Interviewer: The target is a MoaD/ThiS family protein from the Terrabacteria group.

Target sequence: MNVRVYATLRPIVGGKEAQLTTGAGDTFRQMIEEMITRWPELKREFFDSNGELRSNIHIFLNGRDVRYLGGLDTTIPENADVCIFPPVGGGMPR

Starting nanobody, numbered sequentially: QVQLVESGGGLVQAGGSLRLSCAASGSLFGSRARGWYRQAPGKQRELVAAITGHGVTNYADSVKGRFTLSRDNAKNTVYLQMNSLKPEDTAVYYCNVGIFLGYWGQGTQVTVSS

The predicted pose of the binder on its target:
Amino acid sequence: MNVRVYATLRPIVGGKEAQLTTGAGDTFRQMIEEMITRWPELKREFFDSNGELRSNIHIFLNGRDVRYLGGLDTTIPENADVCIFPPVGGGMPR
Amino acid sequence: QVQLVESGGGLVQAGGSLRLSCAASGSLFGSRARGWYRQAPGKQRELVAAITGHGVTNYADSVKGRFTLSRDNAKNTVYLQMNSLKPEDTAVYYCNVGIFLGYWGQGTQVTVSS
């Protein structure tokens, strides 16, 4: 499936979309696993130092944050519209 | 309950080869990512090689061309073929399911002597 990515995720994956072998019938956990396997730098974007999914990263399925569904164990449906927004970094001042 | 059992570690001279095995028992995680990590004394655990349920692979730059990861889904086992071993490959090697969201084995020691 194609996953739209934004902001700091784009330079890591090399574009506006990540084309994955993960798709319908898989979980978002498998999606994250494939993304981190292909682009190891995504680990720091997705997870804090405790290994928990960052509260300010948002994975949307058909416009709904998966946290309000089954989290990473949510099954990806047929024809899913998926996008990922990274955490907003506070490293640069104005 | 999932248990991961590493085997195949040991002492080998530089330039030699070892094959590590990681068998999973209990609930199947055949669609989950599998991998090998290593930790040398005083260092953080680092990725060696990973493979997804759909066969996407990644190798640390330090092992590319020397190490090959493969999986046998019928046996719930992954293998790490380590060729052209160097003293800097000396570490405890841990197998993994699910990357940082999953399960770890107890580790197997690999020691490469000059």

Designer: All the structures and outcomes here are computed predictions, and none is a laboratory measurement.

Interviewer: What does A33N+I99L do to the nanobody?

Designer: In CDR1, A33 rests against the target's E33 and hydrogen-bonds to it through the backbone, while I99 in CDR3 touches the target's I36. Predicted binding is much weaker, with no reliable placement on the target. Asparagine may crowd a snug site, but either mutation could be responsible.

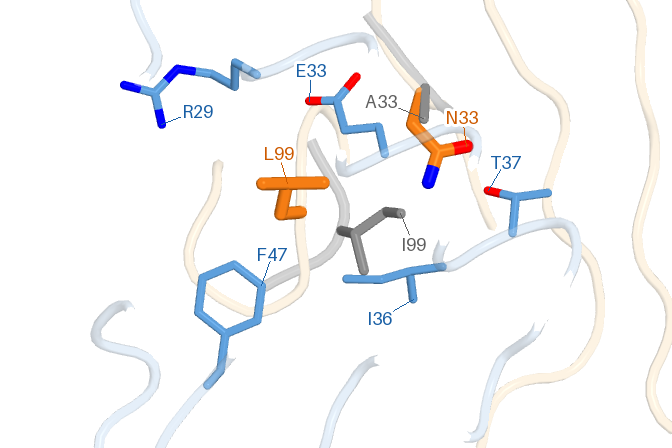
A33N+I99L overlaid on the earlier pose near target E33 and I36, with old side chains gray, new ones orange and target residues blue. Dashes in these pictures mark polar contacts in a single prediction; some don't hold up in repeat predictions, and the text doesn't count them.

Interviewer: And T52L in CDR2?

Designer: T52 lies against E34 and T37 on a target helix. The modelled interaction weakens sharply, and no convincing complex forms. Leucine probably needs more room than this site offers.

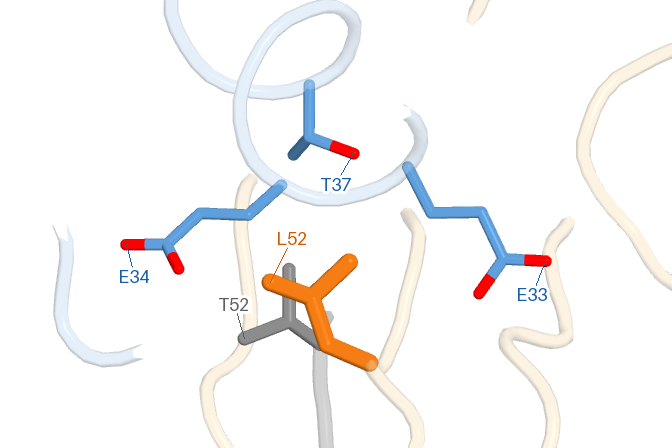
T52L beside target E33, E34 and T37.

Interviewer: How about S31L+T57S?

Designer: The backbone of S31 in CDR1 hydrogen-bonds to the target's Q30, and T57 in CDR2 grazes its T37. Predicted binding is far weaker. The nanobody's position becomes uncertain, so contacts cannot tell us which mutation matters.

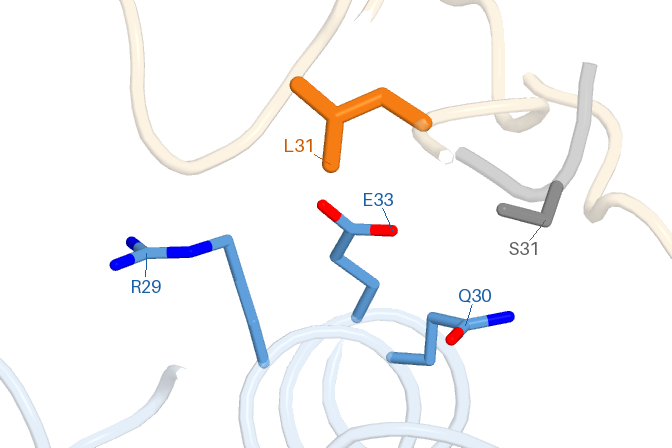
S31L overlaid on the earlier pose near target R29, Q30 and E33.

Interviewer: What happens with R32F?

Designer: This CDR1 arginine forms a salt bridge with the target's E33 and leans on its similarly charged R29. The modelled interaction gets weaker. Phenylalanine keeps only the R29 contact, and S31 loses its hydrogen bond. The salt bridge seems worth the nearby repulsion.

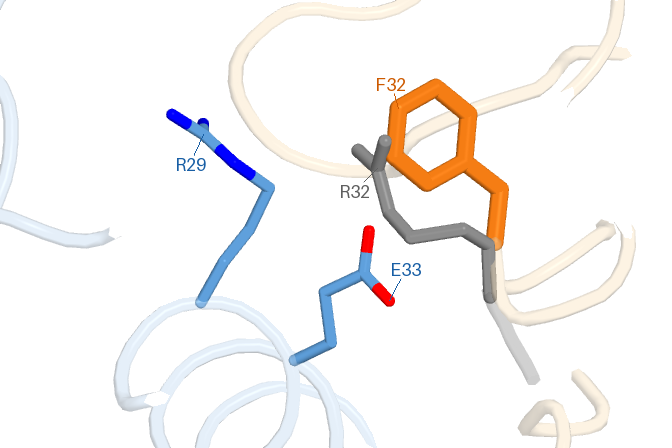
R32F with target R29 and E33.

Interviewer: What about S31F+V56I?

Designer: S31 has that backbone bond to Q30, and V56 in CDR2 sits against the target's E34 and R38. Predicted binding falls steeply, leaving no dependable pose. Both mutations add bulk, so crowding at either site is plausible.

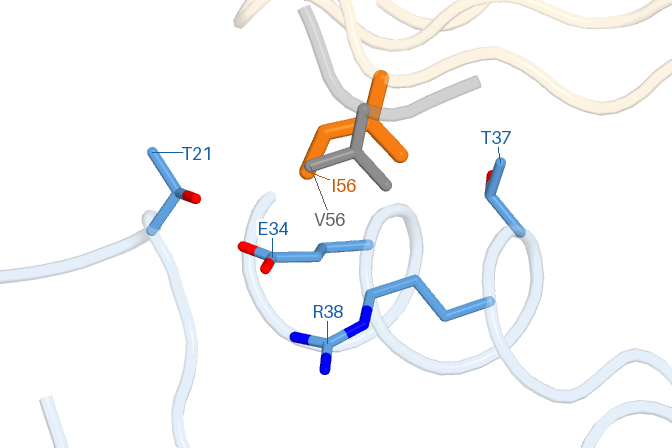
V56I near target E34, T37 and R38.

Interviewer: How does S31T+H54Y fare?

Designer: Alongside S31's bond to Q30, this involves H54 in CDR2, which touches the target's T21 and hydrogen-bonds to its D26. Predicted binding is weaker. Tyrosine keeps D26 but loses T21, and T31 only brushes Q30 and E33. The binder's R32 also slips off R29, and V56 off E34, suggesting a shifted fit.

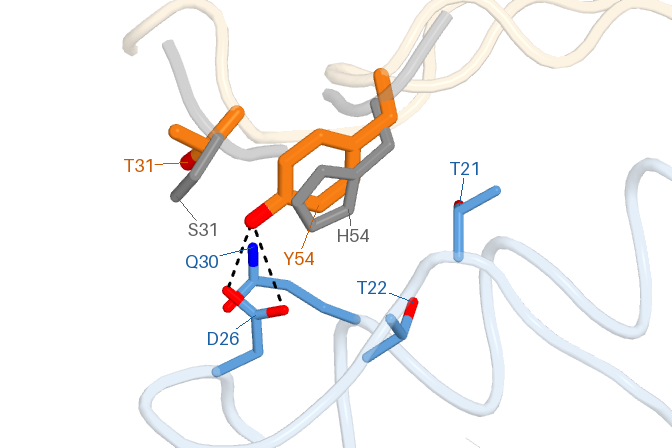
S31T+H54Y with target T21, D26 and Q30.

Interviewer: And S31E+A50L?

Designer: S31 again starts out bonded to Q30, while A50 in CDR2 hardly reaches the target's T37. The modelled interaction weakens. E31 retains the backbone bond and L50 now presses against T37, so the contacts don't explain the decline.

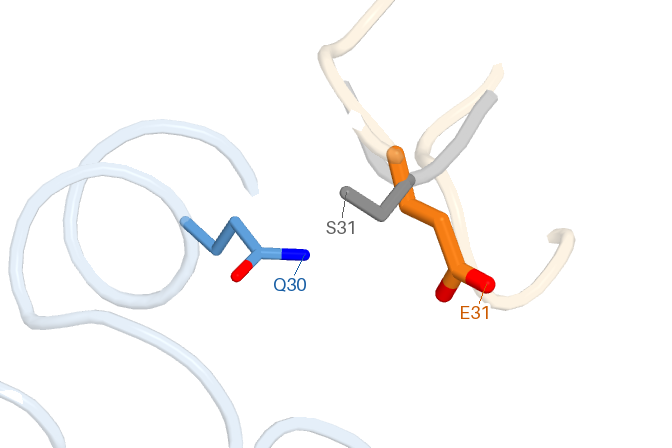
S31E beside target Q30.

Interviewer: What comes of I99L+L101D in CDR3?

Designer: I99 touches the target's I36, and L101 skims its R29. Predicted binding is stronger, and this variant becomes the working design. L99 makes a backbone hydrogen bond to the target's K43. D101 forms a salt bridge with R29, despite lying near the negative E33. Either new bond could help. Since leucine is tolerated here, A33N looks the likelier problem in the first variant.

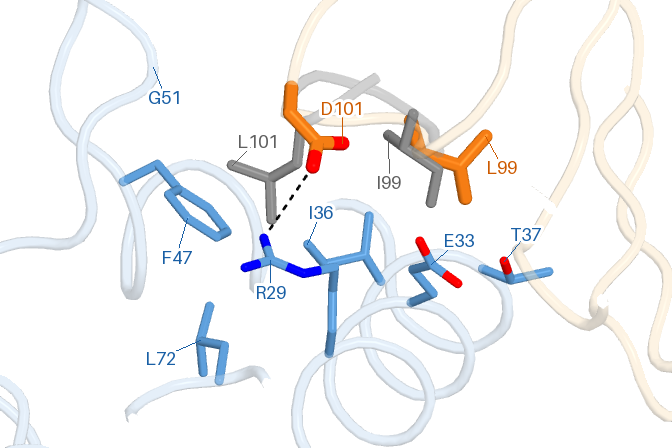
I99L+L101D with target R29, E33 and I36.

Interviewer: On that working design, what does A33T+T52I do?

Designer: A33 holds the target's E33, and T52 meets its E34 and T37. The modelled interaction is much weaker, with no trustworthy pose. The mutations aren't separated, but the result fits the idea that these positions have little spare room.

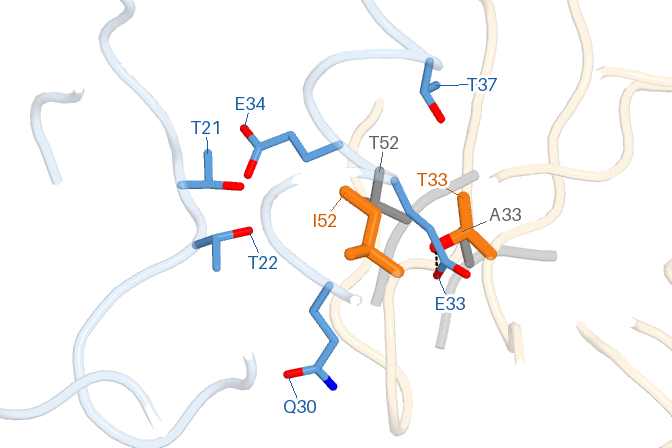
A33T+T52I near target E33, E34 and T37.

Interviewer: And S31T alone?

Designer: Serine's backbone bonds to the target's Q30. Predicted binding is essentially unchanged, so the working design keeps serine. Threonine makes the same bond, which needs no particular side chain. That points toward H54Y in the earlier pairing, although the background differed.

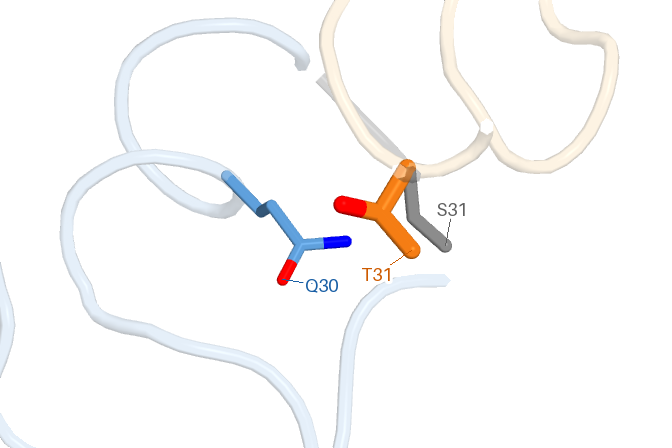
S31T next to target Q30.

Interviewer: What does V56L change?

Designer: In the working design, V56 nestles among the target's T21, E34 and R38. The modelled interaction gets weaker. Leucine retains only R38, and the binder's H54 stops packing against D26. Valine's compact shape probably fits better.

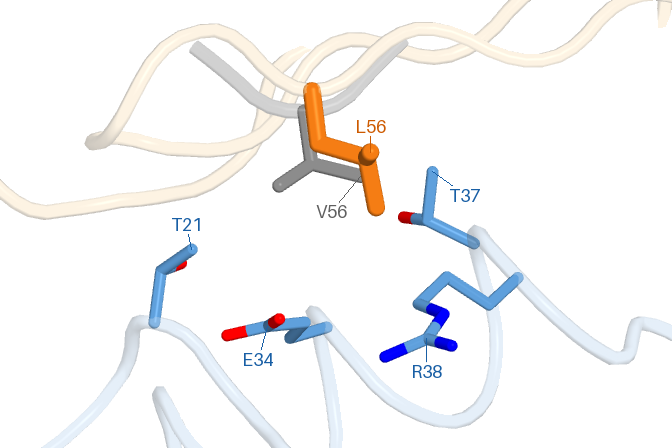
V56L with target T21, E34 and R38.

Interviewer: How about G53F?

Designer: This CDR2 glycine has no consistent contact with the target. Predicted binding strengthens, and F53 joins the working design. Yet the ring only grazes the target's Q30, while the binder's F100 loses contact with L72 and D101 loses its salt bridge to R29. The contacts don't account for the gain, though a change in loop shape might.

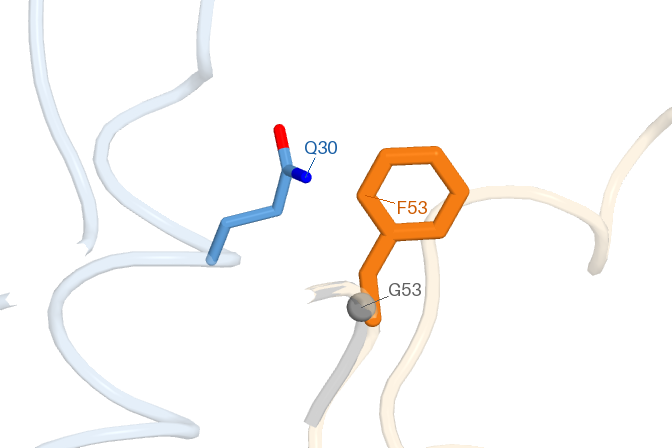
G53F near target Q30.

Interviewer: What happens with V56R?

Designer: Valine still sits among the target's T21, E34 and R38. The modelled interaction becomes far weaker, and the nanobody finds no reliable position. As with leucine, length may be the trouble, perhaps compounded by a positive charge beside R38.

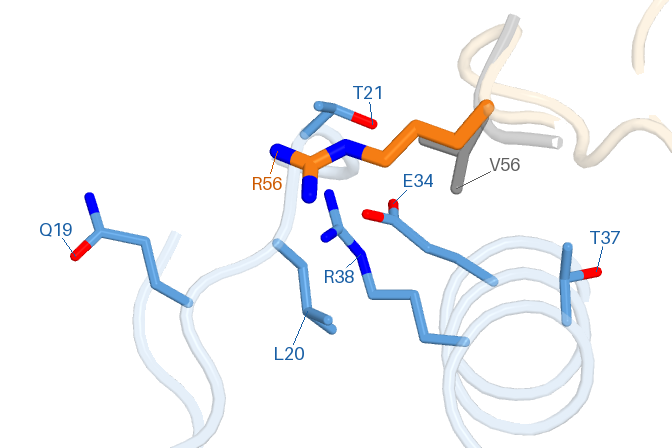
V56R overlaid on the earlier pose near target T21, E34 and R38.

Interviewer: And S31T with F53 in place?

Designer: S31 still has its backbone bond to the target's Q30. Predicted binding stays about level, and serine remains. This time threonine only lightly touches Q30 and E33, suggesting that the bond is dispensable.

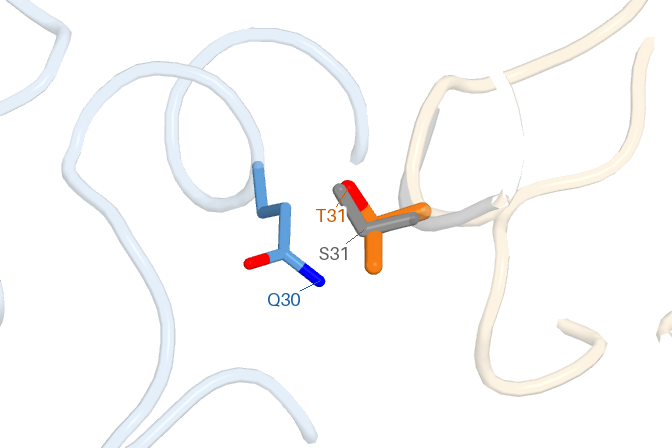
S31T beside target Q30.

Interviewer: What about T52F+F53W?

Designer: T52 lies against the target's E34 and T37, and F53 brushes its Q30. The modelled interaction weakens greatly, without a credible pose. Tryptophan's part is unknown, but every larger, hydrophobic replacement for T52 has accompanied this result.

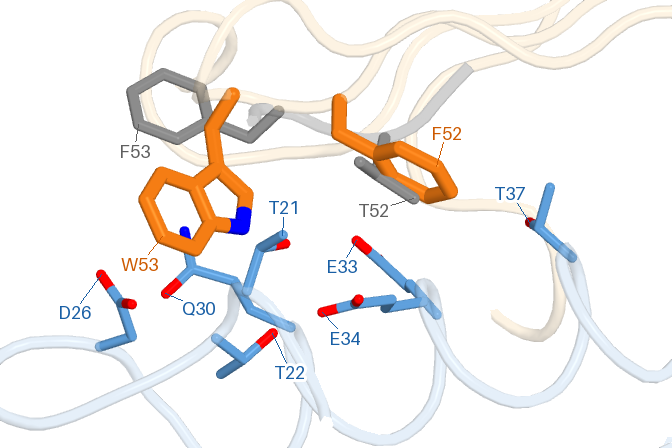
T52F+F53W near target Q30, E34 and T37.

Interviewer: How does L99F+F100Y fare?

Designer: In CDR3, L99's backbone bonds to the target's K43, and F100 touches its I32, E33 and F47. Predicted binding is stronger, so both mutations enter the working design. F99 keeps the K43 bond and lies across the target's E33, I36 and T37. Y100 hydrogen-bonds to R29 and E33 while still touching E33 and F47. The binder's S31 loses its bond to Q30. Broader packing and tyrosine's hydroxyl may both help, but neither mutation is tested alone.

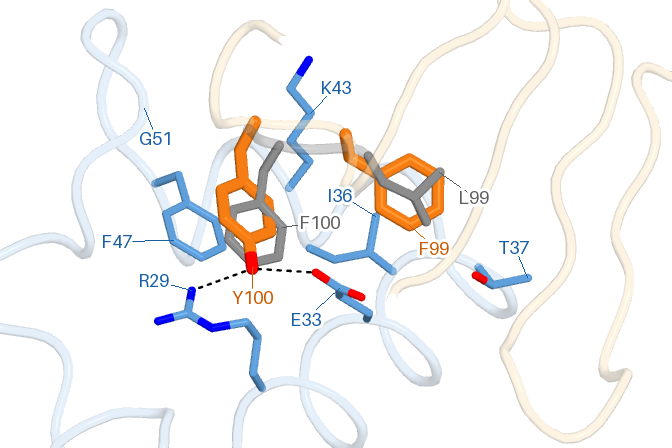
L99F+F100Y with target R29, E33, I36, T37, K43 and F47.

Interviewer: Which design is best overall?

Designer: That last variant, which is G53F+I99F+F100Y+L101D relative to the start. Its predicted binding is far stronger than the original's, and its interface is modelled with confidence.

Final sequence: QVQLVESGGGLVQAGGSLRLSCAASGSLFGSRARGWYRQAPGKQRELVAAITFHGVTNYADSVKGRFTLSRDNAKNTVYLQMNSLKPEDTAVYYCNVGFYDGYWGQGTQVTVSS

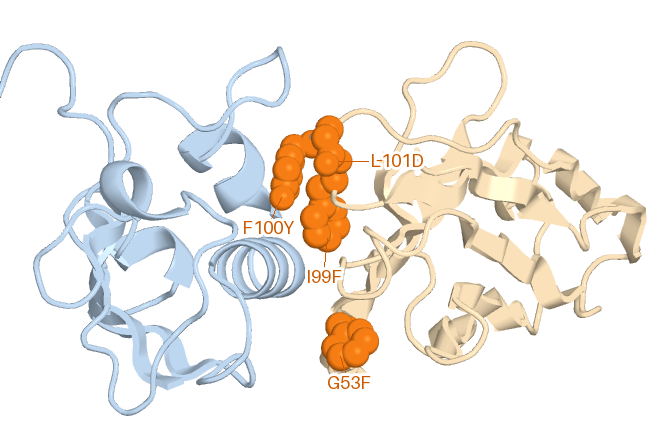
The final complex, with the target pale blue, the binder pale orange and side chains that differ from the start as orange spheres.

Interviewer: What does this target want from a binder?

Designer: The predictions favor a close fit along the target's helical stretch from R29 to R38, centered on E33. In CDR1, they favor a positive R32 to pair with E33 and a small A33 against it. In CDR2, compact T52 and V56 cover the target's E34, T37 and R38, while H54 hydrogen-bonds to D26 and N58 to the backbone of T37. F53 is favored for unclear reasons.

In CDR3, the favored pair is aromatic: F99 for packing over the helix, and Y100 for packing plus hydrogen bonds to R29 and E33. D101 is carried along, but its salt bridge doesn't persist. Position 31 accepts serine or threonine.

The predictions argue against removing R32's charge or enlarging positions 52 and 56. They also caution against bulk at 31 and 33 and tyrosine at 54, though that evidence comes only from paired mutations.